The outside of a membrane beta-barrel normally faces lipid, which poses a chemical problem: how does a small protein get a specific grip on a curved, largely greasy wall? Here the target is an outer membrane protein with a beta-barrel domain from Photobacterium damselae, and the binder is a two-helix protein of 63 residues.

Target sequence: MSNLLRLCIISSLFTASATTWAATPSNVIGLNLGYGGLNASTKLKDFDSSDLFDGDLYYRRMFNENFGLEVGYRSSTGGLGSMLISPLTKITDISYYGPHTDLYAYYPLTGGFSLYGKVGINYYKLDYTYQTNIEGKKQQHRITDSELGGEVAAGVEWRYEWLGFNLGYMYSKSDLIETSGIQFGTSIHF

Starting binder: MPLSPPDQREMMQIMLDAFIMMKEKAEKALKKVPDDEKKRKKLELIVSVLEVQERLLREIISQ

Backbone model:
Amino acid sequence: MSNLLRLCIISSLFTASATTWAATPSNVIGLNLGYGGLNASTKLKDFDSSDLFDGDLYYRRMFNENFGLEVGYRSSTGGLGSMLISPLTKITDISYYGPHTDLYAYYPLTGGFSLYGKVGINYYKLDYTYQTNIEGKKQQHRITDSELGGEVAAGVEWRYEWLGFNLGYMYSKSDLIETSGIQFGTSIHF
Amino acid sequence: MPLSPPDQREMMQIMLDAFIMMKEKAEKALKKVPDDEKKRKKLELIVSVLEVQERLLREIISQ
């Protein structure tokens, strides 16, 4: 059982047994799963990838009913296929990962549904493998780079008791990577 | 103004359909990654998480 599944199970075990006399739950632990694409600007060449999946494990503290601060860690898996730079070289194993911090805004609608928005900063690293195959010799080089970036997201959340479910869209941009996609999430509120 | 019960159910169904669609894309991607064990394990985890999320949402909707 991998670490992400263990984290999802652990979050579920925080069940609403924490009901107290306290005010409305102000703490949130959640997991977003994302699907989208990435554009990279590296020293070797600009490249892109589609069908990129990511996971984002976050904690949020709400200051009041509408605003909070969210911190989290996002990790992606590279899309399908590899990028070829030339017949003798290619870029593979594309992924990005790192922390983010966002200001979170929440606007309740009805029936447990709400709109949300986030704006924040991140420090994502981009990992990729640069392969050469010259005269039958295959060489691999793993390259890691990172840049400070900004991000925005918006979507809809549905609350059912201590659980939340969200569907939204995220966009992030730095000098190194530009990524966007649909986000699907589950959260525990306590 | 509260949403009517049919409208709330429709919105919950849209959310469930989005989770199902993402799971299908991940399953399709899993079939296309035969030689990369690391990528395969990550995709398998994503599918597993989406299955749990789908089941949970279905149970809540069907109440």

All structures and changes in binding come from computation, and none has been measured. Mutations are always in the binder, and each variant is made from, and compared with, the best design so far.

## Positions 49 and 53

What happens when V49->F and Q53->F put two aromatic rings on helix 2? Predicted binding is weaker. The binder's V49 originally lies against target L31 and L33, while its Q53 hydrogen-bonds to target T186. Phenylalanine cannot make that bond, and the rings may crowd each other, but the variant's placement is too uncertain to tell.

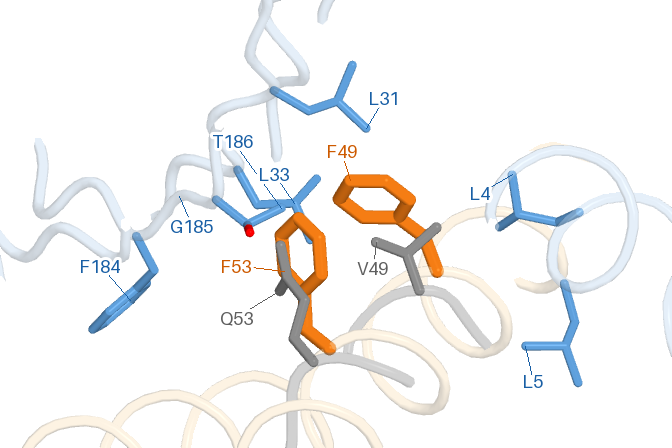
Q53->F and V49->F near target L31, L33, F184 and T186, with old side chains in gray, new ones in orange and target residues in blue. Dashes in these pictures mark polar contacts in a single prediction; a bond that most other predictions lack is treated as absent in the text.

## Positions 56 and 60

How does the end of helix 2 respond to L56->V with I60->N? Predicted binding is far weaker, and no reliable bound structure emerges. In the starting design, L56 meets target L163 and F165, and I60 meets target W158, Y160 and F165. A polar amide probably suits this aromatic patch poorly, and valine is a poorer helix former than leucine, so either could contribute.

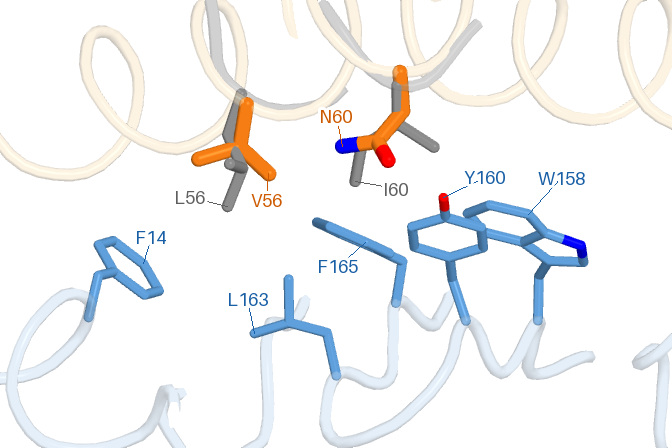
I60->N and L56->V beside target W158, Y160, L163 and F165.

## Position 11

Does M11->L, in helix 1, make a difference? Predicted binding stays about the same. Both side chains rest on target F113, which seems content with either nonpolar partner. The starting design remains the best so far.

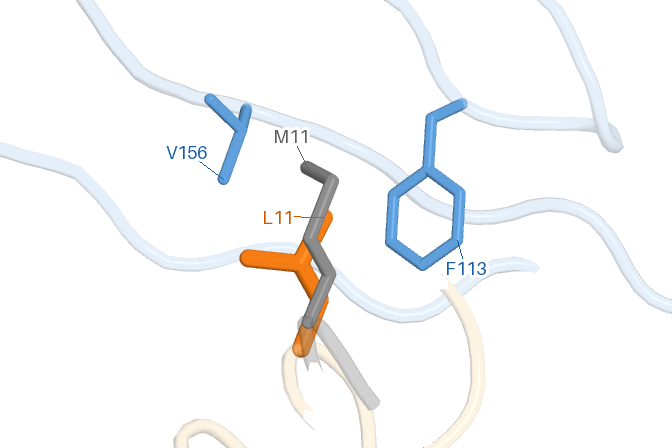
M11->L next to target F113 and V156.

## Positions 45 and 50

What comes of pairing L45->F with L50->V in helix 2? The pair leaves predicted binding essentially unchanged. Position 45 has no consistent contact with the target before or after. At position 50, leucine sits against target L33 and the shorter valine only grazes it, a loosening that has no evident cost in this combination.

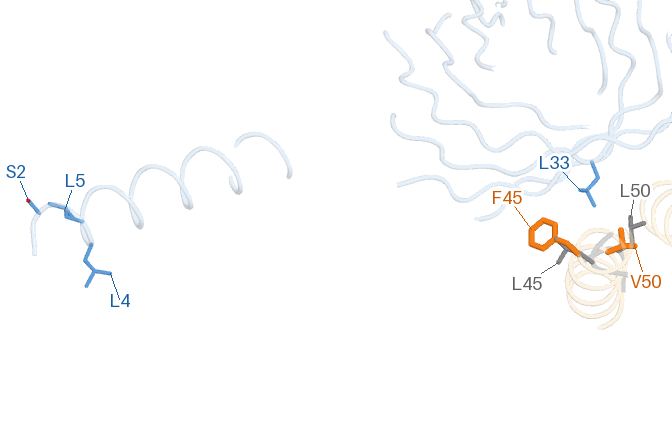
L50->V and L45->F, shown with target L4, L5 and L33.

## Positions 29 and 53

What if each helix gets a larger side chain, through A29->L and Q53->W? There is no real change in predicted binding. The leucine keeps alanine's contacts with target F53 and L80 and adds G78. The tryptophan spreads over target L31, L33, F184, G185 and T186 and, like glutamine, hydrogen-bonds to T186. There is evidently room for a big ring here, but wider contact alone does not guarantee a gain, and neither mutation is kept.

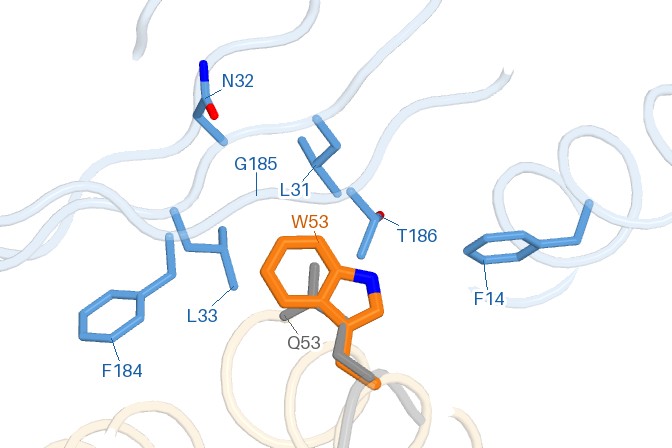
Q53->W among target L31, L33, F184, G185 and T186.

## Position 36

Does D36->N, in the loop between the helices, matter? Predicted binding holds roughly level. The binder's D36 lies close to another negative charge, target D93, whereas the neutral asparagine has no lasting contact. Any repulsion is probably mild, as it can be between exposed loops.

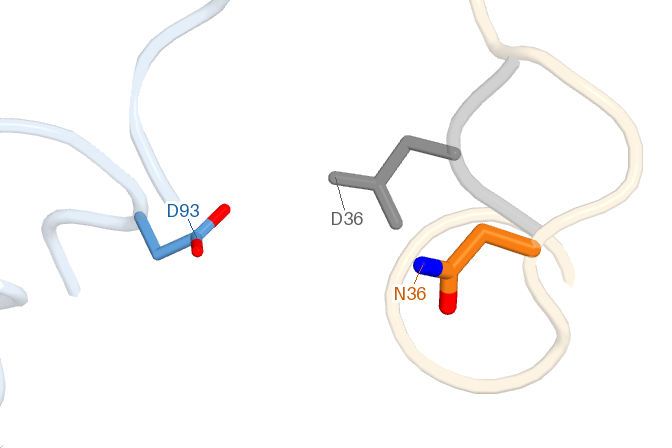
D36->N near target D93.

## Positions 2 and 3

How do P2->A and L3->Q affect the binder's N-terminal tail? They make little difference to predicted binding. P2's faint contact with target T110 disappears, as does L3's backbone hydrogen bond to that residue, and the glutamine just brushes target G111. Elsewhere, binder K39 meets target G78. The tail's hold on T110 appears dispensable.

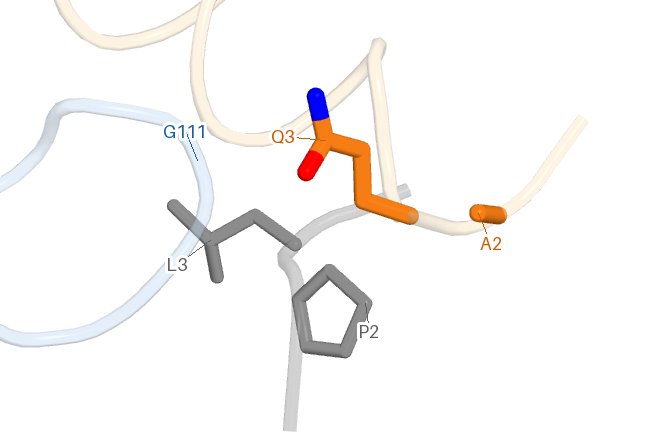
L3->Q and P2->A near target G111, with the old binder overlaid on the new pose.

## Position 56

What does L56->P do to helix 2? It weakens predicted binding and leaves the binder's position uncertain. The leucine lies against target L163 and F165. Proline has less reach and lacks the backbone NH that a helix needs, so it likely both loses contact and distorts the helix.

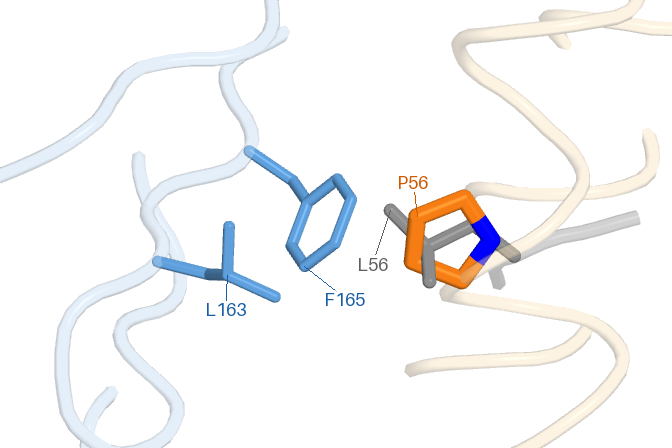
L56->P beside target L163 and F165.

## Positions 3 and 45

How does the design fare with L3->N in the tail and L45->Y in helix 2? Binding is predicted to be weaker, with no dependable model of the complex. Beforehand, L3 has a backbone hydrogen bond to target T110 and L45 has no regular partner. Similar substitutions at both positions are tolerated in the earlier variants, so the contacts do not explain this loss.

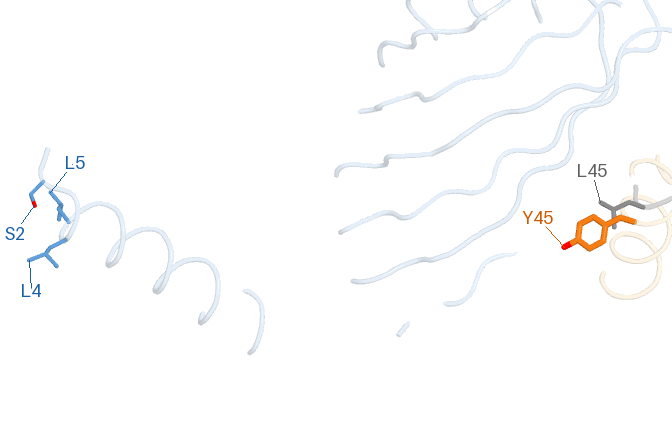
L45->Y, shown with target S2, L4 and L5.

## Position 50

What is the effect of L50->M by itself? Predicted binding is stronger, and this becomes the best design so far. Methionine contacts target L33, just as leucine does, so no new partner accounts for the gain. Its longer, unbranched chain may simply settle more comfortably against the barrel.

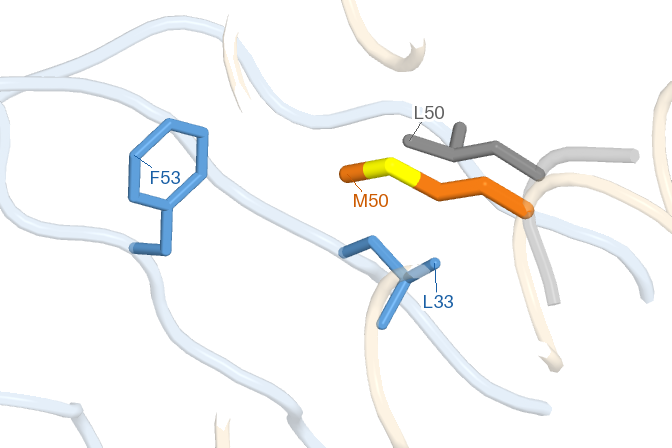
L50->M next to target L33 and F53.

## Position 46

What about the same residue one helical turn away, with I46->M? This time predicted binding hardly moves. Isoleucine contacts target F53, and methionine reaches D54 and T77 as well. Those polar neighbours may offer a nonpolar chain little, and the mutation is set aside.

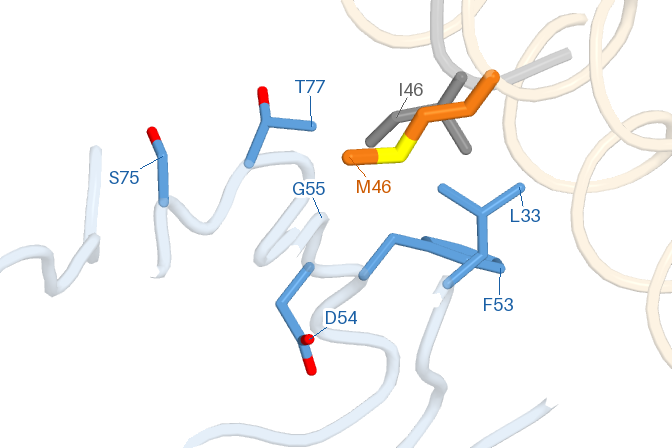
I46->M near target F53, D54 and T77.

## Positions 11 and 60

What follows when M11->L is combined with I60->A? Predicted binding is far stronger, and both mutations are carried forward. Position 11 still rests on target F113, and the alanine retains isoleucine's partners, target W158, Y160 and F165. Other contacts shift: binder M50 reaches target F53, and binder Q53 gains contact with target L33 and a hydrogen bond to the backbone of L31. Near the binder's ends, L3 stops leaning on target T110 and Q63 loses a hydrogen bond to target Y160.

A small, helix-friendly alanine may let helix 2 seat better. M11->L is neutral on the starting design, which fits that idea, but I60->A is never tested alone, so the gain belongs to the pair.

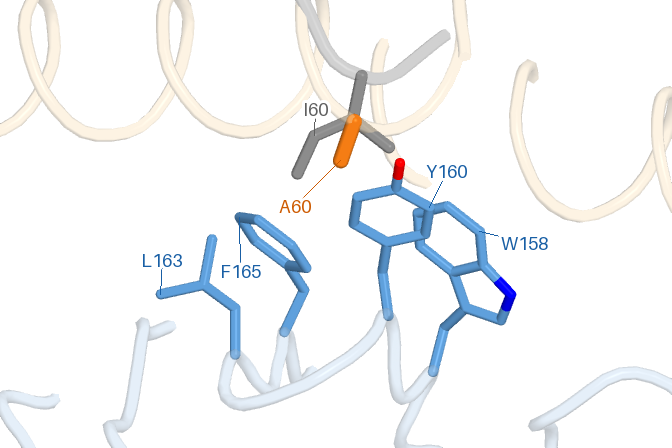
I60->A facing target W158, Y160 and F165.

## Positions 19 and 50

How does the interface take a charge on each helix, from F19->E and M50->R? The result is far weaker predicted binding. The glutamate lies against target F184, as phenylalanine does. The arginine stays on target L33 and hydrogen-bonds to its backbone, but gives up methionine's contacts with target F53 and F184. Binder Q53 also loses its hydrogen bond to target L31 and its contacts with L33 and G185, while binder M15 and I46 gain contact with target F184 and F53, respectively. Burying charges against nonpolar residues probably costs more than these additions repay.

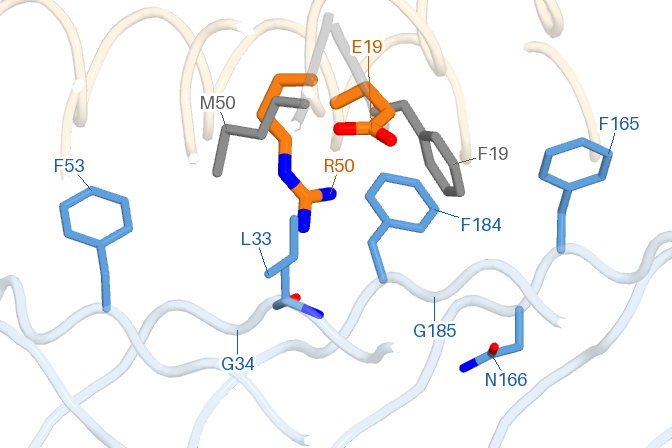
M50->R and F19->E near target L33, F53 and F184.

## Positions 19 and 46

Where do F19->W and I46->V lead? They lead to weaker predicted binding. The tryptophan extends beyond target F184 to F165, N166 and G185. Position 46, by now only lightly touching target L33, F53 and T77, loses T77 as valine, and binder Q53 slips off target L33. The large ring may prop the helices away from the barrel, although the shorter valine could also be responsible.

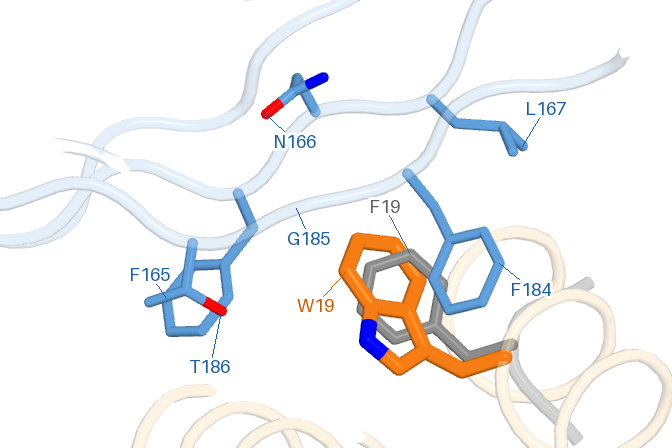
F19->W over target F165, N166, F184 and G185.

## Positions 19 and 46 with other side chains

And what of F19->A with I46->M? Predicted binding becomes stronger, making this the best design so far. Alanine still touches target F184, and methionine replaces isoleucine's light contacts with firmer ones to target F53, D54 and T77. Binder M22 gains contact with target L33 and G34, and binder K42 hydrogen-bonds to target S75. In exchange, binder K39 leaves target G78 and G79, and binder M50 leaves target F53.

Less bulk at position 19 may let helix 1 lie closer. Although I46->M is neutral on an earlier design, its surroundings have since changed, so the two effects cannot be separated.

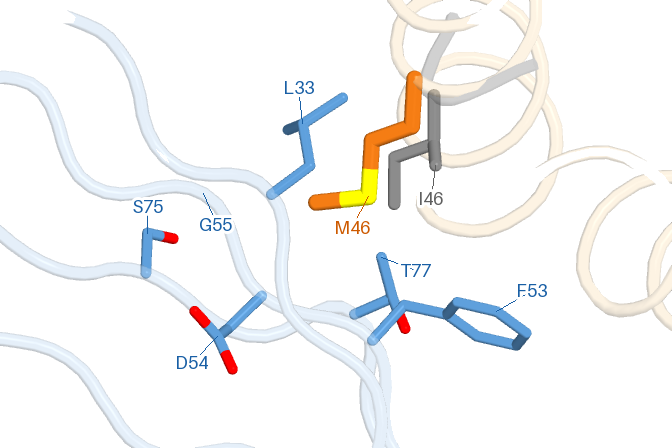
I46->M, shown with target F53, D54, S75 and T77.

## Positions 1 and 43

Do M1->S in the tail and L43->F in helix 2 change the picture? Predicted binding is much as before. Position 1 goes from skimming target L109 and T110 to skimming only T110. The phenylalanine adds target T77 and L80 to leucine's contact with F53. Binder M50 regains target F53, binder M46 loses target D54, and binder D36 moves away from target D93. These shifts may offset one another, and neither mutation is kept.

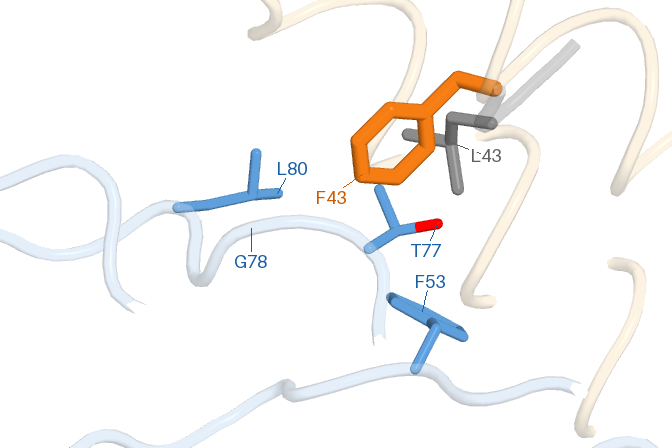
L43->F beside target F53, T77 and L80.

## Position 53

What does Q53->S do on its own? It makes predicted binding far weaker. The binder's glutamine hydrogen-bonds to target T186 and the backbone of L31, and lies against F184 and T186. Serine keeps only F184. Along helix 1, binder M15, M22 and A26 lose target L167, Y35 and F53, respectively, and a few new nonpolar contacts elsewhere do not make up the loss. Serine is probably too short to bridge the strands, whereas glutamine and tryptophan both reach T186.

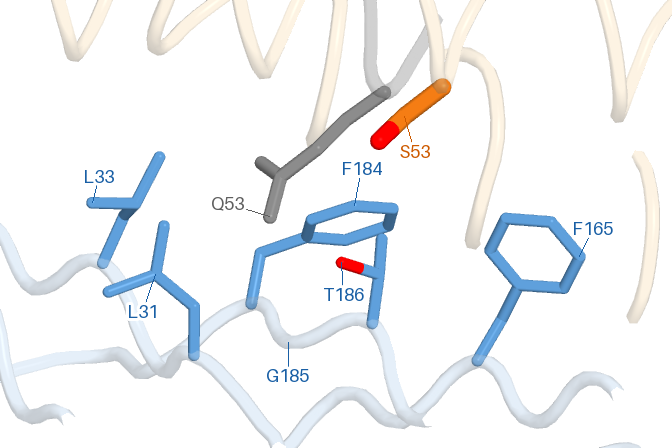
Q53->S near target L31, F184 and T186.

## The best design

The best design overall carries M11->L, F19->A, I46->M, L50->M and I60->A. Its predicted binding is far stronger than that of the start, and its interface is modelled with confidence.

Final binder: MPLSPPDQRELMQIMLDAAIMMKEKAEKALKKVPDDEKKRKKLELMVSVMEVQERLLREAISQ

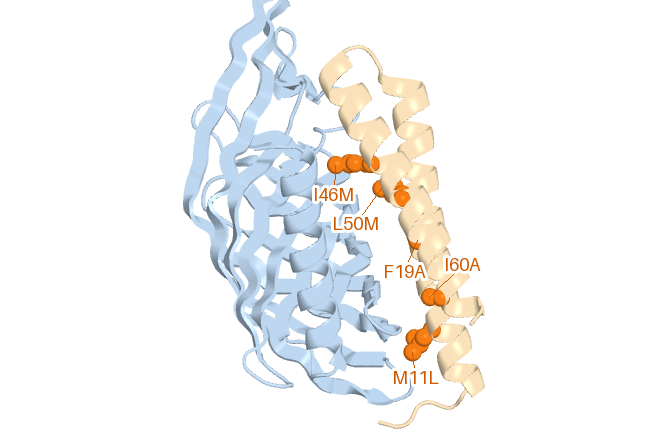
The whole final complex, with the target in pale blue, the binder in pale orange and side chains that differ from the start as orange spheres.

## What this target wants

The predictions favor two intact helices presenting a mostly nonpolar face to the barrel. Binder positions 11, 12, 15, 56, 57 and 60 cover the patch formed by target F113, W158, Y160 and F165. Positions 22, 43, 46, 49 and 50 cover target L31, L33, Y35 and F53. Leucine and methionine serve widely on this face, with methionine preferred at 50 and present in the improved pairing at 46. Alanine appears to suit positions 19 and 60, which face aromatic rings, though both gains come with a second mutation.

Within this greasy surface, the predictions favor a long side chain at binder position 53 that can hydrogen-bond to target T186. Glutamine does so and also reaches the backbone of target L31.

The models argue against serine at 53 and proline at 56. From paired mutations, they also warn against charges at 19 and 50, tryptophan at 19 with valine at 46, asparagine at 60 with valine at 56, and phenylalanines at both 49 and 53. Changes to the tail or the charge at 36 bring no predicted gain, and extra bulk that merely touches more of the barrel is not reliably rewarded.